# Side-chain substitutions in a nanobody against a CYTH domain protein

The nanobody covered a stretch of β-strands and neighbouring loops on a CYTH domain-containing protein from Frigoribacterium. On this surface, valines and alanines lay among many glutamates, bordered by loops containing glycine, serine and proline. All structures and changes in binding came from computation, not experiment.

Target sequence: MSRSEQTEIERKYDVDGTAAVPDPVGVAGGGLVVAHVESPVVVELAATYWDTDDHALVAARTTLRRREGGGDAGWHLKLPPEAGSTGRREVHRPLGAADEPVPDELLGLVSDVVGDRSLGPVLRLETTRTVRALVGGDGSSLAEIADDDVVATRLGSDVERRWREWEVELAPGVDGPSGEGLLDAVEEVVRAAGAVPSTSRSKLARGLGAEG

Starting nanobody: QLQLQESGPGLVKPSETLSLTCTVSGGSVSSSSYAWGWIRQPPGKGLEWIGHINYSGSTYYNPSLENRVTISVDTSKNQFSLKLSSVTAADTAVYYCARARNFRRLGGIFWPDYRGQGTLVTVSS

Predicted complex (target, then binder):
């Protein structure tokens, strides 16, 4: 099972654990105006990442995780693009019992990278995600603000890291100068509320401490 | 005002294909702000997400049903449909069509903001 890749136009911010997402109603930029913000949707997302003790999969730009919560719960294997291809290969398998082993098909797909090593759970990532849709006067989606409260636990060492981050992402069809102008206007408001542009590339890397 | 109306047979024989259509009025199935989908409630059980289709034509299906489900859109009639093949008595349920705001940051979560009245489909053994 594969998924089409879509271009995401987003900005990510680090915020203090007590920060509240400001009300963006009235924010205007790029010819767009936020007329309404819909009631937030809160989801509990959990992922357990599997790798070797020396992180061979991450080093090979490969991610193997078991996700709970959200609309795409299941086992997810992301592989680097194949030679001559621009698309990433993603393989999904449904959830089974809580203590289930890694599905055999997924093990087969990473066997060359893993070699003689053992795969095991290395990171537990638990996110409370609150998403708000920023909506125009005609009811169309303009952007989303995701407010993530993240707890990352390095398995085997009991090290726990916790952070808050906000992500502002343009809705489908909102792009170009209009989209950029809206992102700039929203950024002004979230920065006034204490947000600082983030340099982190992923929750996985941050949880493992790989980004510093 | 947005209205979603399910239509289709209320009785389906085992091994056959369950086919339902949802007619949308007061909105457009092609809007990039929304996704359109199907949920069901078997007798005595909770709601189960079946699948949905977004504006680009991408489909998302419950993995437990994935090989039996097809969801499609007919923009000329402003309708979307469900086909569930090889049905058994376990597929007896009230089926609802629904609309959800398209949230890029929720992955494939289908969080309905509007739902039809539902239609009972019985699979007789």
């Amino acid at each position: 099972m594969s998924r089409s890749e879509q271009t995401e136009i987003e900005r990510k911010y680090d915020v203090d654990g007590t920060a509240a997402v400001p009300d963006p109603v009235g924010v205007a930029g790029g010819g767009l105006v936020v007329a309404h913000v819909e009631s937030p949707v809160v989801v509990e997302l959990a992922a357990t990442y599997w790798d070797t003790d020396d992180h061979a999969l991450v080093a090979a730009r490969t991610t193997l995780r078991r996700r709970e919560g959200g609309g795409d719960a299941g086992w997810h294997l992301k592989l680097p693009p194949e030679a001559g291809s621009t698309g990433r290969r993603e393989v999904h398998r449904p959830l089974g019992a809580a203590d289930e082993p890694v599905p055999d098909e997924l093990l087969g797909l990473v066997s060359d990278v893993v070699g003689d090593r053992s795969l095991g759970p290395v990171l537990r990532l638990e996110t409370t995600r609150t998403v708000r849709a920023l909506v125009g006067g005609d009811g169309s989606s303009l952007a989303e603000i995701a407010d993530d409260d993240v707890v990352a636990t390095r398995l085997g060492s009991d090290v726990e890291r916790r952070w808050r981050e906000w992500e502002v992402e343009l809705a489908p069809g909102v792009d170009g100068p209009s989209g950029e102008g809206l992102l700039d206007a929203v950024e002004e408001v979230v920065r006034a509320a204490g947000a600082v542009p983030s340099t982190s590339r992923s929750k996985l890397a941050r949880g493992l401490g790989a980004e510093g | 005002q947005l209205q979603l109306q399910e239509s289709g047979p209320g009785l389906v024989k085992p091994s056959e294909t369950l086919s339902l259509t949802c007619t949308v009025s007061g909105g457009s199935v092609s809007s990039s702000s929304y996704a359109w989908g199907w949920i069901r409630q078997p007798p005595g059980k909770g709601l189960e997400w079946i699948g949905h289709i977004n504006y680009s034509g991408s489909t998302y299906y419950n993995p437990s049903l994935e090989n039996r489900v097809t969801i499609s859109v007919d923009t000329s009639k402003n309708q979307f449909s469900l086909k569930l093949s090889s049905v058994t008595a376990a597929d007896t349920a009230v089926y609802y069509c629904a609309r959800a705001r398209n949230f890029r940051r929720l992955g494939g979560i289908f969080w309905p903001d509007y739902r039809g009245q539902g239609t009972l489909v019985t699979v007789s053994s």

Residues are numbered sequentially along each chain, not by an antibody scheme. Each design made one substitution in the incumbent, the best nanobody so far, and was compared with it.

## 1. Serine 33 to tyrosine

Changing serine 33 to tyrosine in the binding loop CDR1 gave a far poorer predicted binder. The serine had rested against target Ser140 and hydrogen-bonded to the backbone of Ser141. The variant could not be placed reliably, perhaps because a ring was too bulky so near that loop.

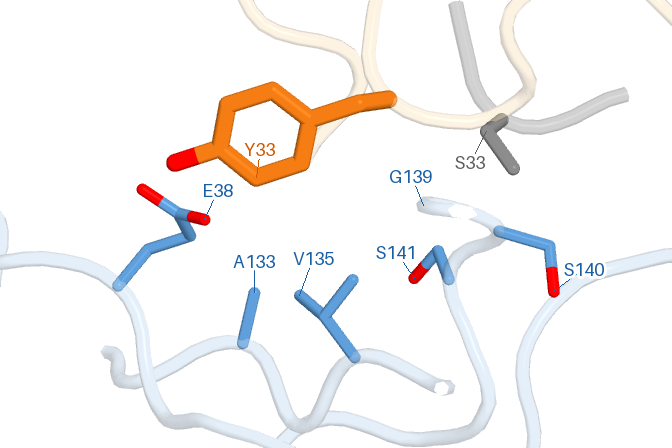
Serine 33 to tyrosine, with the old side chain gray, the new one orange, and target residues including Ser140 and Ser141 blue. Here and below, any dashes link polar atoms that lie close in one sampled model; the description keeps to bonds found in a majority of the models.

## 2. Leucine 106 to glutamate

With leucine 106 changed to glutamate in CDR3, the design scored far below the incumbent. Leucine had covered the target's Val41, Val43 and Val131, and no dependable complex emerged without it. Burying a charge against these valines would probably be costly.

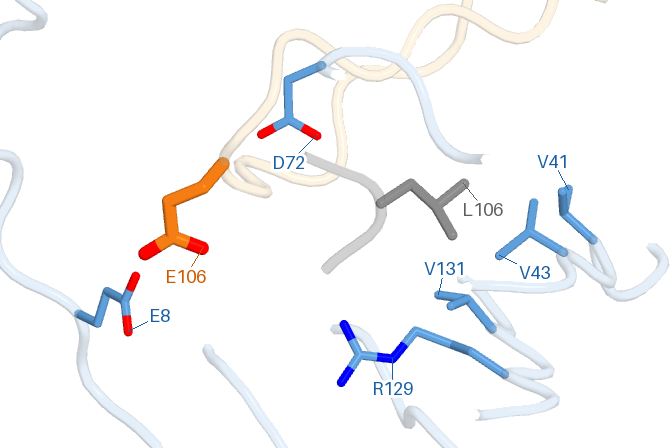
Leucine 106 to glutamate, laid onto the earlier pose beside target Val41, Val43 and Val131.

## 3. Isoleucine 109 to threonine

Substituting isoleucine 109 to threonine in CDR3 left predicted binding about the same. Packing against target Val43 and Gly70 gave way to a hydrogen bond with the Gly71 backbone, while binder Ser33 lost its packing on target Ser140. The new bond may have offset these losses. Isoleucine stayed.

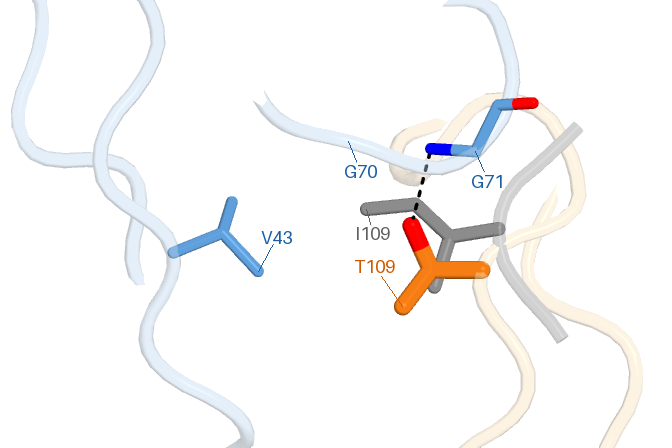
Isoleucine 109 to threonine, with target Val43, Gly70 and Gly71.

## 4. Leucine 106 to phenylalanine

Changing leucine 106 to phenylalanine produced a much poorer predicted binder. Although still hydrophobic, the variant had no convincing placement. A rigid ring may not have fitted where leucine met the target's valines.

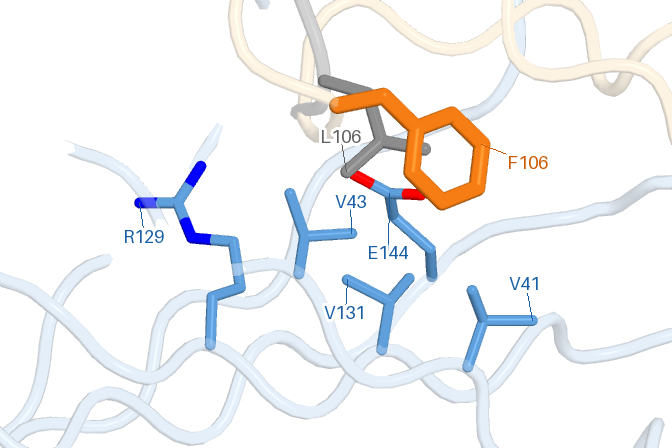
Leucine 106 to phenylalanine, near target Val41, Val43 and Val131.

## 5. Arginine 101 to leucine

The CDR3 substitution of arginine 101 to leucine scored far below the incumbent. Arginine had formed a salt bridge with target Glu38 and hydrogen bonds with Ser141 and the Gly139 backbone. Leucine's side chain can make neither kind of bond, which plausibly explains why the complex became uncertain.

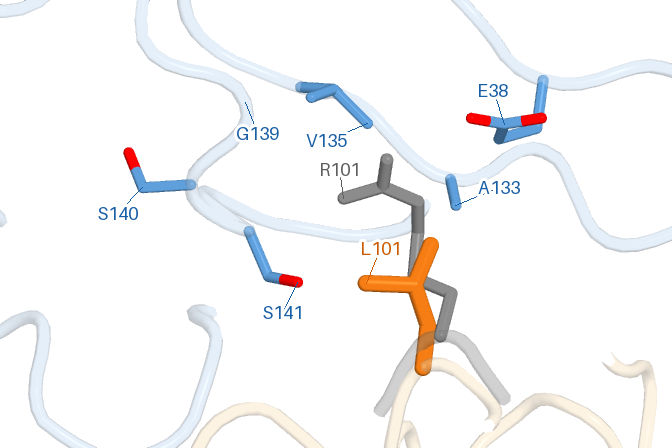
Arginine 101 to leucine, with target Glu38, Gly139 and Ser141.

## 6. Leucine 106 to methionine

Changing leucine 106 to methionine made a far poorer predicted binder, with no trustworthy pose. Methionine is hydrophobic and similar in size, but unbranched and more flexible. Taken with glutamate and phenylalanine, it suggested that the target's valines favored leucine's shape as well as its nonpolar character.

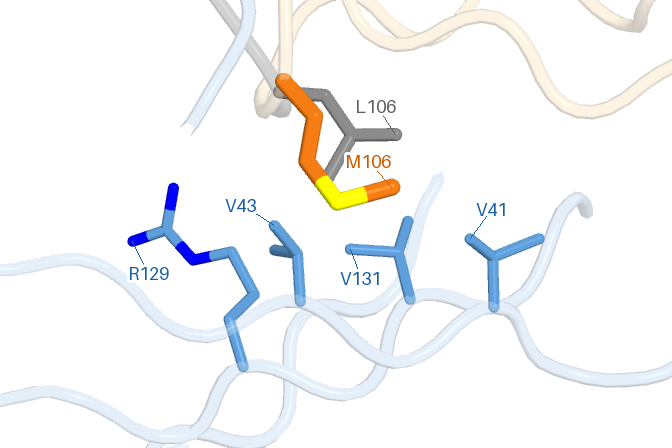
Leucine 106 to methionine, beside target Val41, Val43, Arg129 and Val131.

## 7. Glycine 107 to proline

With glycine 107 changed to proline in CDR3, the design scored above the incumbent and replaced it. Glycine had made no lasting contact, whereas proline lay against target Asp72. Binder Arg101 gained packing on target Ala133, while binder Ile109 lost it on target Gly70. Proline restricts the backbone, so it may also have steadied the loop.

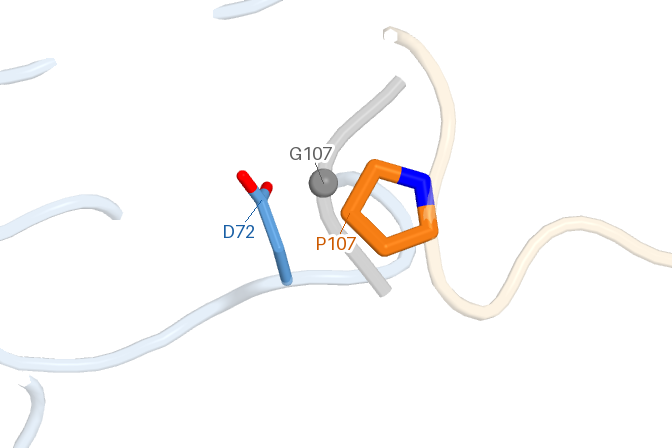
Glycine 107 to proline, with target Asp72.

## 8. Arginine 101 to leucine

Repeated alongside Pro107, arginine 101 to leucine again scored far below the incumbent. Arginine had by now been touching target Ala133 and Val135 as well as its polar partners. The variant's position was unresolved, suggesting that proline could not compensate for losing that network.

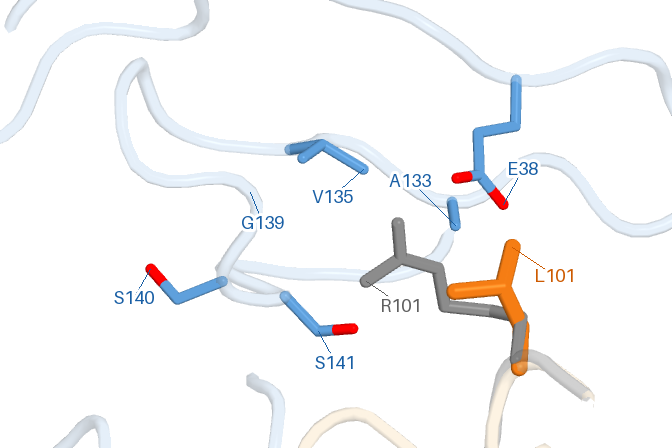
Arginine 101 to leucine, overlaid on the earlier pose near target Glu38, Ala133 and Val135.

## 9. Arginine 101 to tyrosine

Changing arginine 101 to tyrosine gave a much poorer predicted binder, without a reliable complex. Tyrosine can donate a hydrogen bond, but it lacks the charge to pair with target Glu38 and probably could not bridge Gly139 and Ser141 as arginine had.

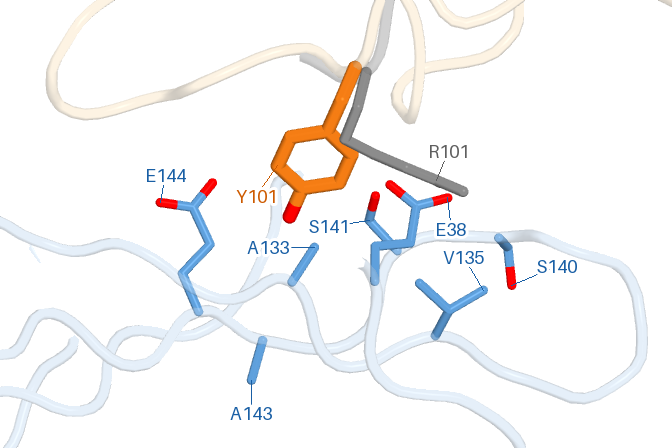
Arginine 101 to tyrosine, superimposed on the earlier pose with target Glu38, Val135 and Ser141.

## 10. Aspartate 113 to lysine

Substituting aspartate 113 to lysine in CDR3 yielded a better predicted binder, which became the incumbent. Aspartate had held a negative charge near target Glu38. Lysine only grazed target Ser39, and binder Ile109 regained its contact with target Gly70. Relief of repulsion seemed a likelier cause than lysine's faint contact.

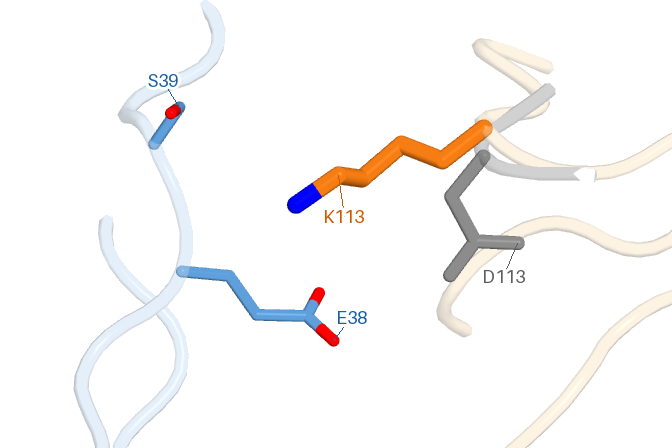
Aspartate 113 to lysine, with target Glu38 and Ser39.

## 11. Serine 32 to lysine

The CDR1 substitution of serine 32 to lysine scored about level with the incumbent and was not kept. Both residues leaned on target Pro172, and the added charge found no acidic partner.

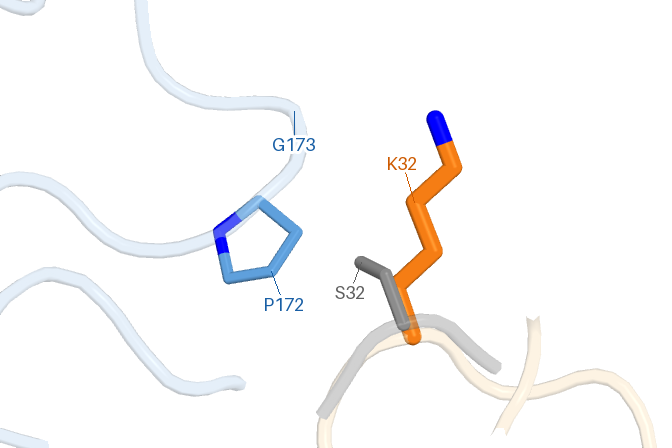
Serine 32 to lysine, beside target Pro172 and Gly173.

## 12. Serine 58 to isoleucine

With serine 58 changed to isoleucine in CDR2, the design scored above the incumbent and was carried forward. Neither the small polar residue nor its larger hydrophobic replacement consistently touched the target, so the contacts did not explain the gain.

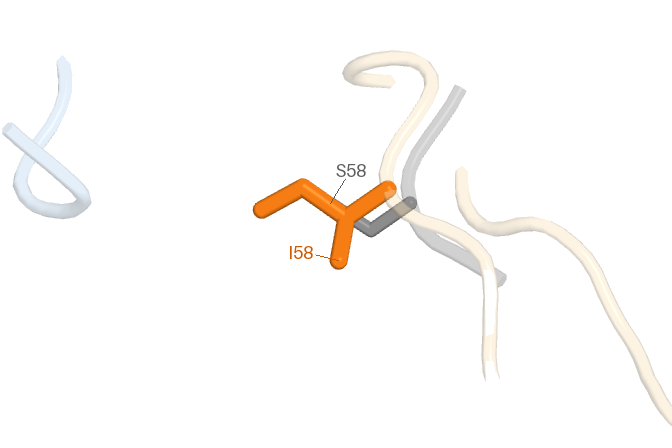
Serine 58 to isoleucine, with no target residue close enough to draw.

## 13. Serine 32 to lysine

Tried with Ile58 present, serine 32 to lysine again left predicted binding essentially unchanged. The longer side chain simply preserved the contact with target Pro172, and serine was retained.

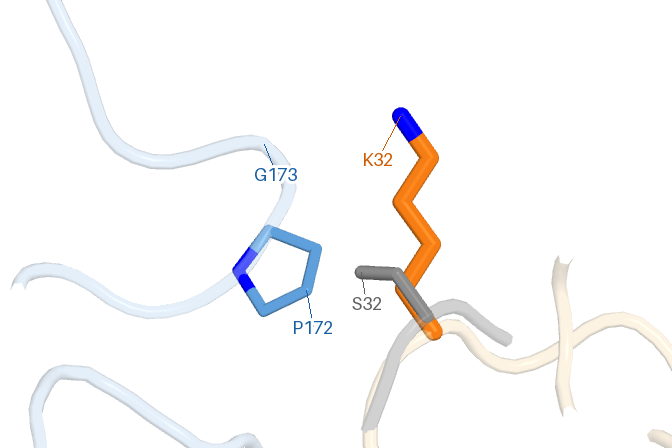
Serine 32 to lysine, with target Pro172 and Gly173.

## 14. Arginine 104 to tyrosine

Changing arginine 104 to tyrosine in CDR3 made a poorer predicted binder. Arginine had formed a salt bridge with target Glu169 and a hydrogen bond to the Leu170 backbone. Tyrosine packed more broadly, on target Glu144 and Glu169 through Pro172, and hydrogen-bonded to the backbones of Glu144, Glu169 and Ala171.

However, binder Ser32, Phe103 and Arg105 lost packing on target Pro172, Glu144 and Val131, respectively. The missing charge and disturbed neighbours apparently outweighed the ring's new contacts.

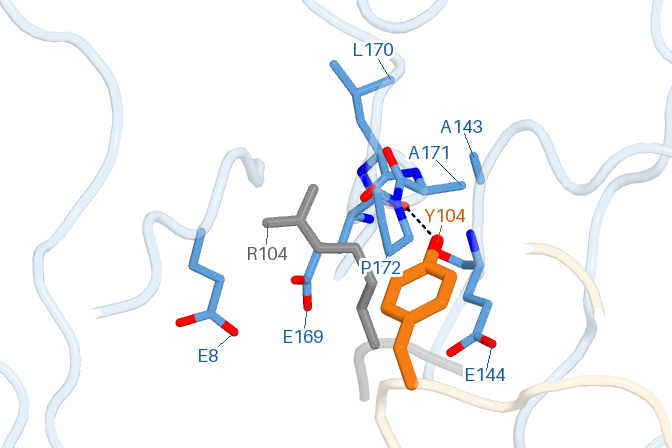
Arginine 104 to tyrosine, among target Glu144, Glu169, Leu170, Ala171 and Pro172.

## 15. Lysine 113 to aspartate

Returning lysine 113 to aspartate scored below the incumbent. Where lysine had just brushed target Glu38, aspartate put like charges together again, and binder Ser33 lost its packing on target Ser140. This supported repulsion as the explanation for design 10, and lysine stayed.

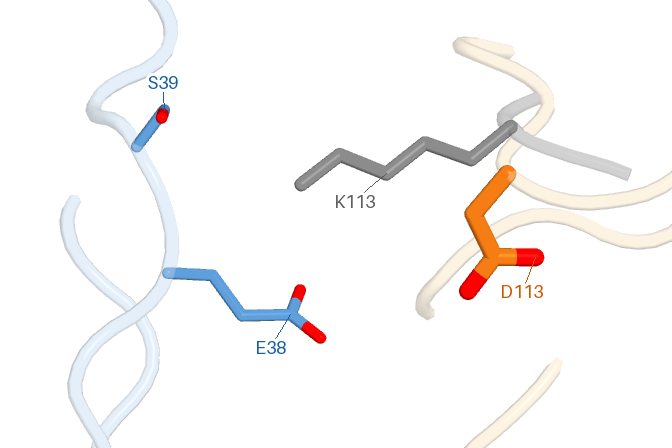
Lysine 113 to aspartate, near target Glu38 and Ser39.

## 16. Arginine 101 to threonine

Substituting arginine 101 to threonine gave a far poorer predicted binder that could not be positioned with confidence. Threonine is polar but short and neutral. Like leucine and tyrosine, it presumably lacked the combination of reach and charge needed to engage target Glu38, Gly139 and Ser141.

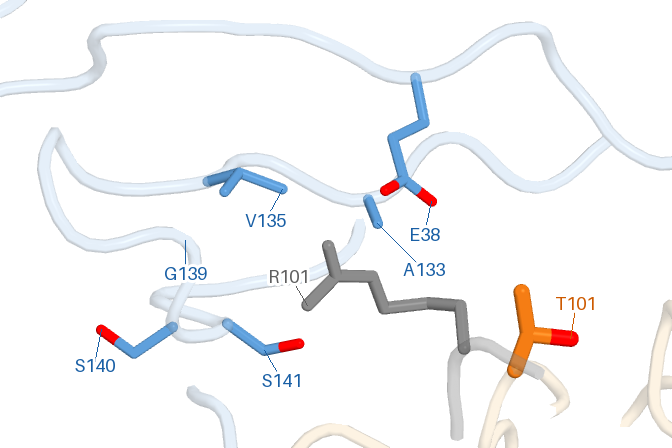
Arginine 101 to threonine, laid onto the earlier pose with target Glu38, Gly139 and Ser141.

## 17. Arginine 105 to alanine

With arginine 105 changed to alanine in CDR3, the design scored far below the incumbent. Arginine had formed salt bridges with target Glu10, Glu167 and Glu169 and packed against Val131 and Ala146, while its backbone hydrogen-bonded to Arg129 and Glu144. No credible pose remained, probably because a methyl group left the acidic cluster without a partner.

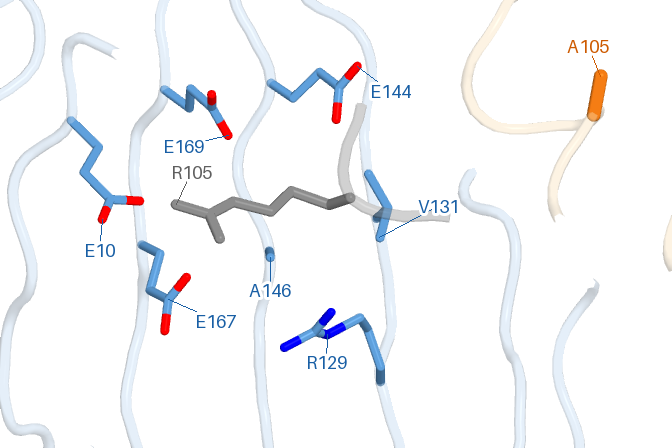
Arginine 105 to alanine, overlaid on the earlier pose near target Glu10, Glu167 and Glu169.

## The best design

Design 12 was the best overall and scored far above the start. It combined glycine 107 to proline, aspartate 113 to lysine and serine 58 to isoleucine.

Final nanobody: QLQLQESGPGLVKPSETLSLTCTVSGGSVSSSSYAWGWIRQPPGKGLEWIGHINYSGITYYNPSLENRVTISVDTSKNQFSLKLSSVTAADTAVYYCARARNFRRLPGIFWPKYRGQGTLVTVSS

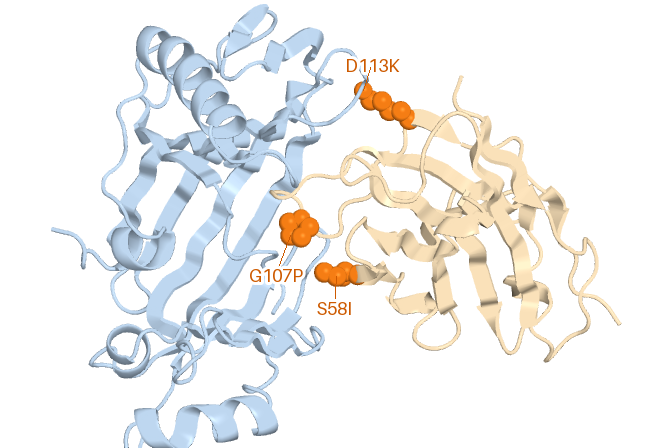
The final complex, with the target pale blue, the binder pale orange, and side chains differing from the start as orange spheres.

## What this target wants from a binder

The predictions favored an interface carried by CDR3, with long, positive side chains meeting the target's glutamates: binder Arg101 at Glu38, Arg104 at Glu169, and Arg105 at Glu10, Glu167 and Glu169. The target's valine patch preferred leucine at binder position 106. Binder Phe103 and Trp111 also touched that patch, although neither was varied.

Around this core, the predictions favored proline at binder position 107, lysine over aspartate at 113 and, for unclear reasons, isoleucine at 58. Lysine at 32 and threonine at 109 were tolerated without benefit.

They argued against neutral replacements for those three arginines, a negative charge near target Glu38, a bulky ring at binder position 33, and even close hydrophobic substitutes for binder Leu106.